# An antibody Fv against Cas2, one mutant at a time

The surface covered by this binder ran from a helical face, where hydrophobic side chains lay among charged ones, across neighbouring strands to a small greasy patch. It belonged to the CRISPR-associated endoribonuclease Cas2 of Methanobrevibacter woesei. Every structure and binding effect described here was predicted by computation, and none was measured.

Target: MNILIIFEMRFKQDTNILTGILDYYGFKKITETSYSTDLSNIEFKELKRKIKEKNIKKGFIMIIPLCKGCYNKIETIGKEILSENKWYVVL

Starting Fv: VH: QVQLVQSGAEVKKPGASVKVSCKASGYGFEYYLYHWVRQAPGQGLEWMGRILPSEGLTKYAPRLQDRVTMTRDTSTSTVYMELSSLRSEDTAVYYCARDPGQEEFYWGQGTTVTVSS VL: DVVMTQSPLSLPVTLGQPASISCKSSQSLARKITPPELNWFQQRPGQSPRRLIYEASNRDSGVPDRFSGSGSGTDFTLKISRVEAEDVGVYYCMQSDQAPWTFGQGTRLEIK

Predicted complex (target, then binder):
Amino acid sequence: MNILIIFEMRFKQDTNILTGILDYYGFKKITETSYSTDLSNIEFKELKRKIKEKNIKKGFIMIIPLCKGCYNKIETIGKEILSENKWYVVL
Amino acid sequence: QVQLVQSGAEVKKPGASVKVSCKASGYGFEYYLYHWVRQAPGQGLEWMGRILPSEGLTKYAPRLQDRVTMTRDTSTSTVYMELSSLRSEDTAVYYCARDPGQEEFYWGQGTTVTVSS
Amino acid sequence: DVVMTQSPLSLPVTLGQPASISCKSSQSLARKITPPELNWFQQRPGQSPRRLIYEASNRDSGVPDRFSGSGSGTDFTLKISRVEAEDVGVYYCMQSDQAPWTFGQGTRLEIK
């Protein structure tokens, strides 16, 4: 199951708490505020529990599970991504 | 900036255990992944595992998981790697490393562990 | 485990000449929306490794621009446009796409 995480945090410490957990679960950074990985159902339930336990109050965390078909239809425009996507938009 | 300072060299007999420390300087110690990588003399690099200090979460290389334990002490900003049931092939330099993704990658200076009878 | 295979294992180079090191993975490192998790490290004699390249093609901080990385899928290359004396050492590729991290065997770069 492919998981996309999008977040905005008021405090740097809350960001560090979240990104440490995401790194542990093998998330890869897309931007400073968005991460993605492939998780099993068991790992996904554990991840959600770990994030909820942190009780982050100032900001938001969007947890977006994607089906494989929807994930495979993602198109990236802009920012060069070598070998996987040749589409570019200069920002 | 971050420095990773490891404990000194160790000489052990087969069957013993060794515990190597890695002290991180700087702010935010507990929110980064710390990895352990070893290098036998004249050989390449082998990943041993990782720890997230804030949660105490660990993952070990399958080949070592029965013998390796990683721990931390957040009050001293220190991570530890313990390898038990030592064999002569465990003779290596042991490195800790912090991987902040796109930020600068930091390695400790290495700790030589020698296992000899 | 993902097996990383480097070639050549020994690379004698004349100062000022280019050098090229190949790294092949036993599985594709391609990702849909993120770069390949392929890294290059330099290890000088008696020193800790130093990351040169991350995400296949991004230079780490303080790495000279004569170092460049490229490649995709299973085939990756580190290039040095003009070899300098301080470039002597062993070069490792490493995949961080999945645990366990796995390294190539290393390529020893020497000055002729």

The prefixes H: and L: mark the binder's heavy and light chains, and unprefixed residues belong to the target. Numbering is sequential along each chain.

## The helical face and the CDR-L1 patch

The first mutant, H:L57H + L:S57D, was predicted to weaken binding greatly. H:L57 had rested against Y24 and K50, while L:S57 had no steady partner. The mutant could not be placed reliably. Loss of the leucine's hydrophobic contact was a plausible cause, but the mutations were not separated.

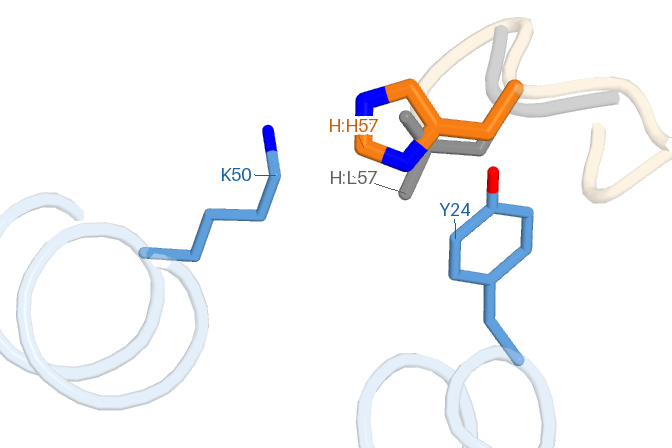
H:L57H beside Y24 and K50, with the old side chain in gray, the new one in orange and target residues in blue. The close-ups each come from a single predicted structure, whose polar contacts are dashed; the text counts only contacts that most of the models share.

H:R50I + L:T34K left predicted affinity about the same. Isoleucine replaced the arginine's hydrogen bond to the Y24 backbone with packing against that residue, and lysine lay against K28 as threonine had. The pose shifted, gaining one backbone hydrogen bond elsewhere and losing another, so the effects may have cancelled.

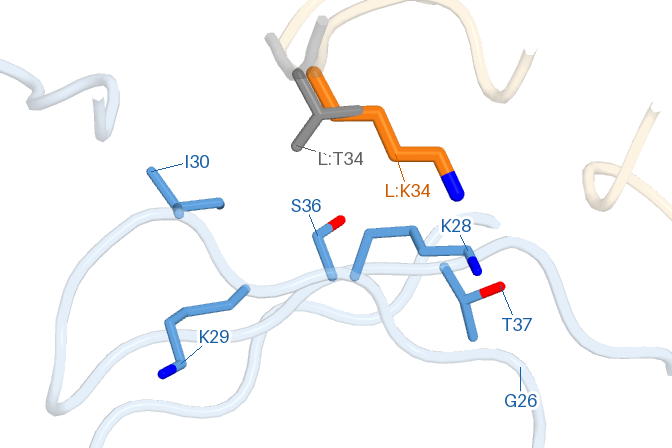
L:T34K with K28, K29, I30 and nearby target residues.

With L:K32L, predicted affinity was lower. The lysine had stretched along Y71, N72 and I74, hydrogen bonding to the backbones of N72 and I74. Leucine retained only the Y71 contact. Its side chain cannot donate hydrogen bonds, which probably cost more than a new salt bridge between L:E37 and K28 returned.

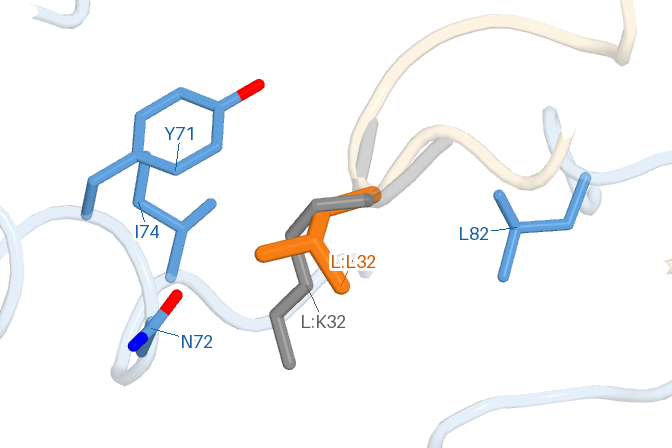
L:K32L near Y71, N72, I74 and L82.

H:L33R made the Fv far less likely to bind, by the model. The leucine had sat against D23 and Y24, and no dependable pose emerged with arginine. Despite the acid nearby, a long, charged side chain seemed a poor fit for this space.

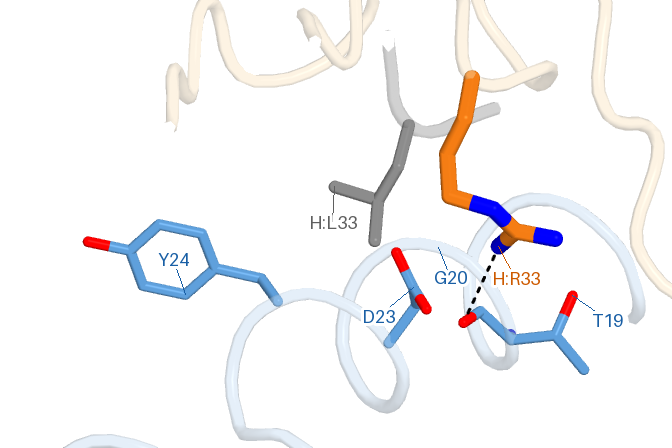
H:L33R with T19, G20, D23 and Y24.

H:L52T was predicted to destabilize the complex severely. H:L52 had covered G20, I21 and Y24, and the mutant's placement was uncertain. A glycine leaves a shallow hollow on a helix, which leucine presumably filled better than the shorter, more polar threonine could. The starting Fv remained the running best.

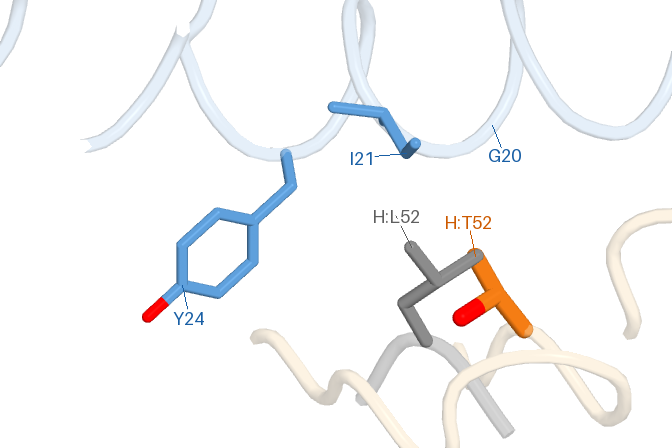
H:L52T beside G20, I21 and Y24.

L:I33L was predicted to improve binding, and it became the running best. Both isomers nestled against I30, Y71 and I74, so the local contacts did not explain the gain. Different branching may have let the Fv settle better: the pose shifted, and H:E55 gained a salt bridge to K50, although L:R31 also came close to the like-charged K28.

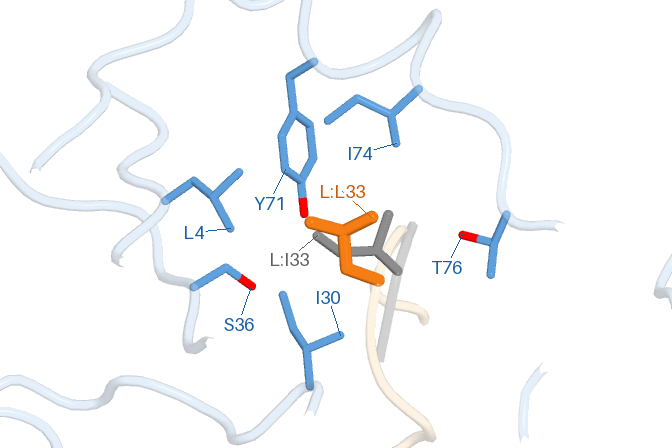
L:I33L among L4, I30, S36, Y71, I74 and T76.

## Around D23 and the charged rim

Predicted affinity was higher with H:D99T + L:E37S, and both mutations were carried forward. H:D99 had made no steady contact, whereas threonine hydrogen bonded to D23. L:E37 had leaned on K28, which serine scarcely reached. In the shifted pose, L:R31 exchanged its approach to K28 for a salt bridge with D38. Replacing an acid near D23 with a hydroxyl made chemical sense, but neither mutation could be credited alone.

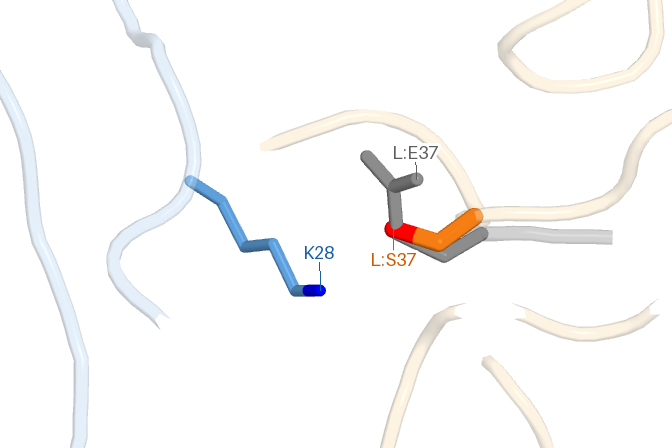
L:E37S next to K28.

H:L33W was predicted to impair binding relative to this running best. Tryptophan kept the leucine's contacts with D23 and Y24 and added hydrogen bonds to D23 and the G20 backbone. However, the pose moved, H:L52 lost its hold on I21 and Y24, and H:R50 switched from Y24 to D23. The bulky ring apparently gained its bonds at the expense of neighbouring packing.

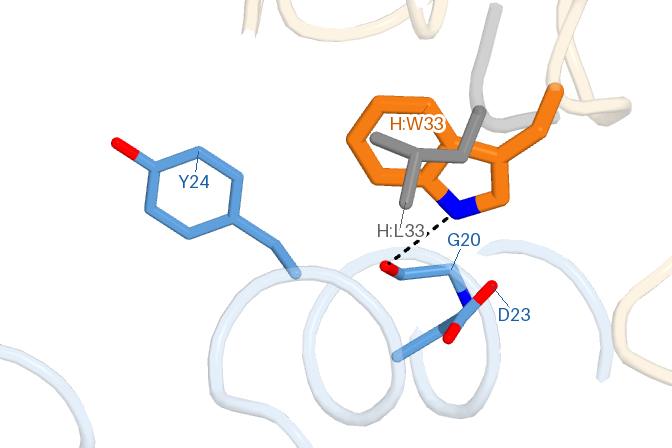
H:L33W with G20, D23 and Y24.

The mutant H:E55Y + L:R31I was less likely to bind, by the model. H:E55 had formed salt bridges with K50 and K54, while lying near the like-charged E53. Tyrosine instead lay against I21 and both lysines and hydrogen bonded to the K50 backbone. On the light chain, isoleucine contacted K28 in place of the arginine's bridge to D38. Lost charge pairing was a likely cause, though each site's share was unresolved.

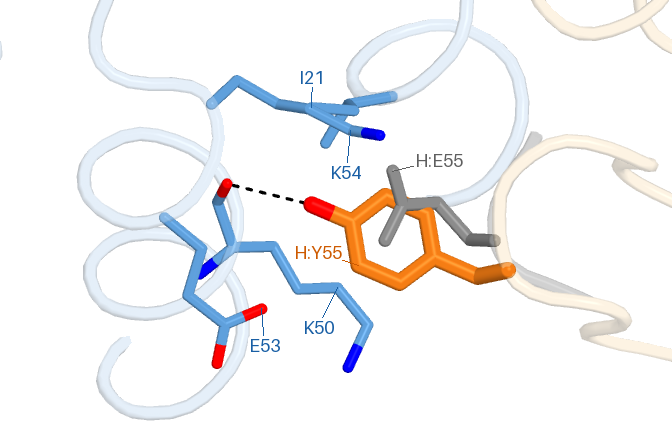
H:E55Y among I21, K50, E53 and K54.

L:T34V made no appreciable difference to predicted affinity and was not retained. Valine, similar in shape to threonine, met K28 and I30 just as threonine did, suggesting that the hydroxyl contributed little.

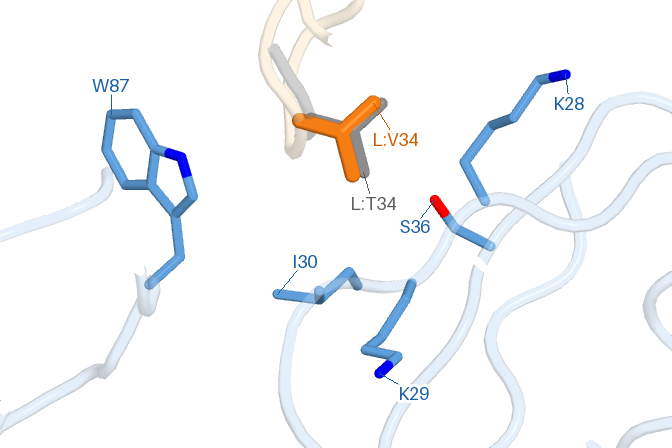
L:T34V with K28, K29, I30, S36 and W87.

H:L33R + L:S57Q was predicted to weaken binding sharply. This time arginine formed a salt bridge with D23, but the leucine's Y24 contact disappeared, and H:L52 came away from I21 and Y24. Serine and glutamine at L:57 both merely grazed the target. Given its earlier result alone, arginine was the likelier culprit, and like tryptophan it seemed to disturb the packing on the helix.

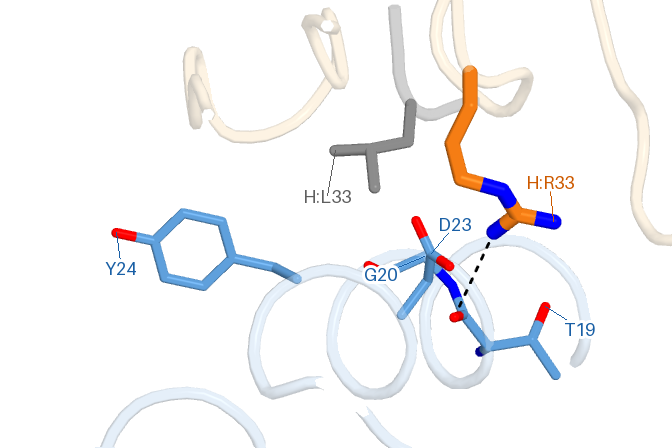
H:L33R near T19, G20, D23 and Y24.

## From the strand edge to the helical face

For L:S37Y + L:N58Y, predicted affinity was essentially unchanged, and the running best stood. Where serine had only brushed K28, L:Y37 lay against it and hydrogen bonded to the K29 backbone. Position L:58 stayed peripheral with either residue. The return of L:R31 toward the positive K28 may have offset the added contacts.

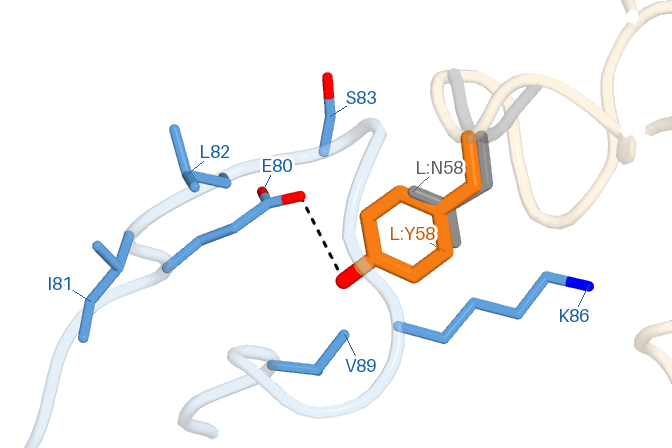
L:N58Y with L82, S83, K86 and nearby target residues.

H:L52G + L:L33Y was predicted to impair binding drastically, and the model found no convincing pose. H:L52 had covered G20, I21 and Y24, while L:L33 had fitted against I30, Y71 and I74. Glycine removed one hydrophobic side chain altogether, and tyrosine may have crowded the other site. The first explanation agreed with H:L52T, but either mutation could have contributed.

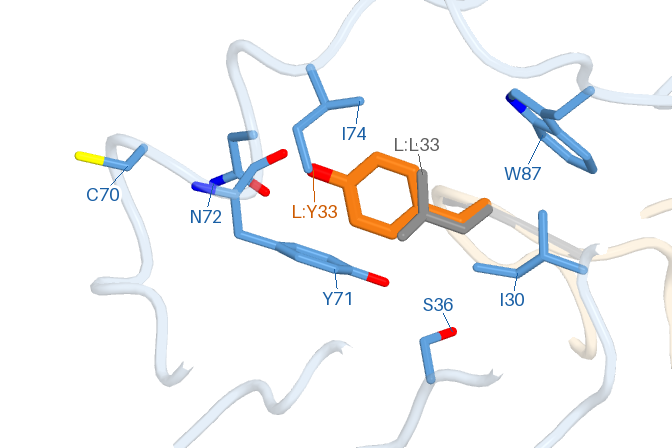
L:L33Y laid onto the earlier design's pose, near I30, Y71, N72 and I74.

H:E55V was predicted to destabilize the complex. The glutamate's salt bridges to K50 and K54 gave way to a glancing contact with K54. Escaping the like charge of E53 and gaining contacts elsewhere apparently did not compensate. This single mutation supported the inference that an acid suited the lysine pair.

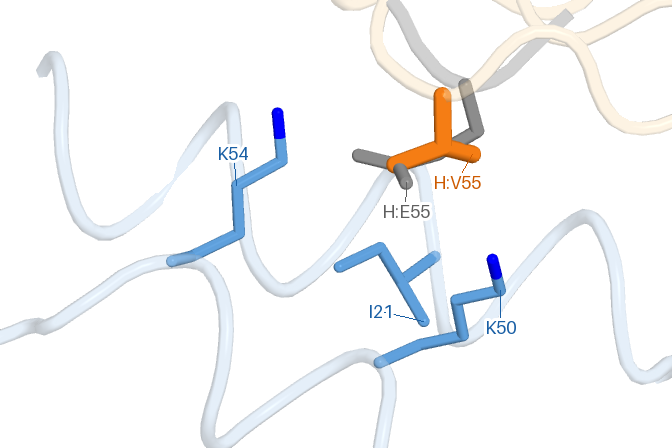
H:E55V beside I21, K50 and K54.

H:P100K was predicted to strengthen binding and was kept. The proline in CDR-H3 had no consistent partner, whereas lysine hydrogen bonded to T19 and the N16 backbone. Elsewhere, H:E103 gained a salt bridge to K29, and H:E55 settled against I21. The long donor side chain probably helped, and removing proline may also have let the loop adjust.

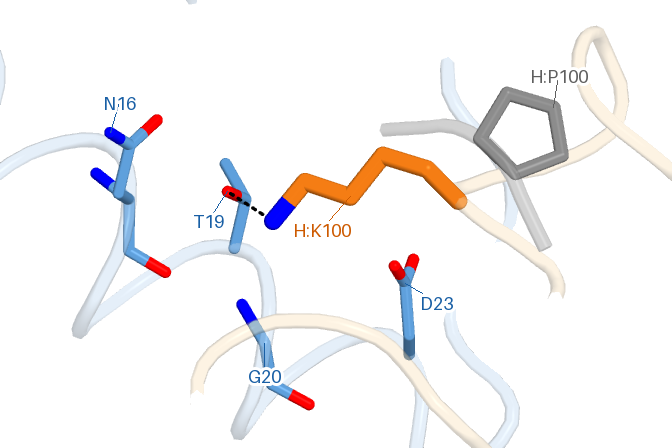
H:P100K with N16, T19, G20 and D23.

## The whole interface

The best design of the series carried H:D99T + H:P100K + L:I33L + L:E37S. Its predicted affinity was far higher than that of the starting Fv, and its interface was modelled with confidence.

Final Fv: VH: QVQLVQSGAEVKKPGASVKVSCKASGYGFEYYLYHWVRQAPGQGLEWMGRILPSEGLTKYAPRLQDRVTMTRDTSTSTVYMELSSLRSEDTAVYYCARTKGQEEFYWGQGTTVTVSS VL: DVVMTQSPLSLPVTLGQPASISCKSSQSLARKLTPPSLNWFQQRPGQSPRRLIYEASNRDSGVPDRFSGSGSGTDFTLKISRVEAEDVGVYYCMQSDQAPWTFGQGTRLEIK

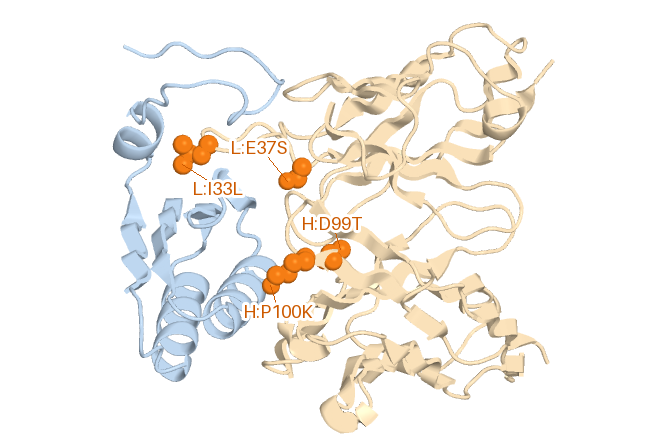
The whole final complex, with the target in pale blue, the binder in pale orange and side chains that differ from the start as orange spheres.

On the helical face around G20, I21 and Y24, the predictions favored medium-sized hydrophobic side chains: leucine at H:33, H:52 and, less certainly, H:57. At the patch formed by I30, Y71 and I74, they preferred leucine to isoleucine at L:33, beside a lysine at L:32 that could bond to the target's backbone.

Around these patches, they favored matched polar partners: glutamate at H:55 for K50 and K54, and lysine at H:100 for N16 and T19. Threonine at H:99 facing D23 and arginine at L:31 facing D38 had support only from paired mutations. Positions L:34, L:37 and L:58 appeared more tolerant.

The predictions argued against arginine or tryptophan at H:33, a small residue at H:52, and hydrophobic replacements for L:K32 or H:E55. They also disfavored new hydrogen bonds or salt bridges that came at the price of leucine packing against Y24.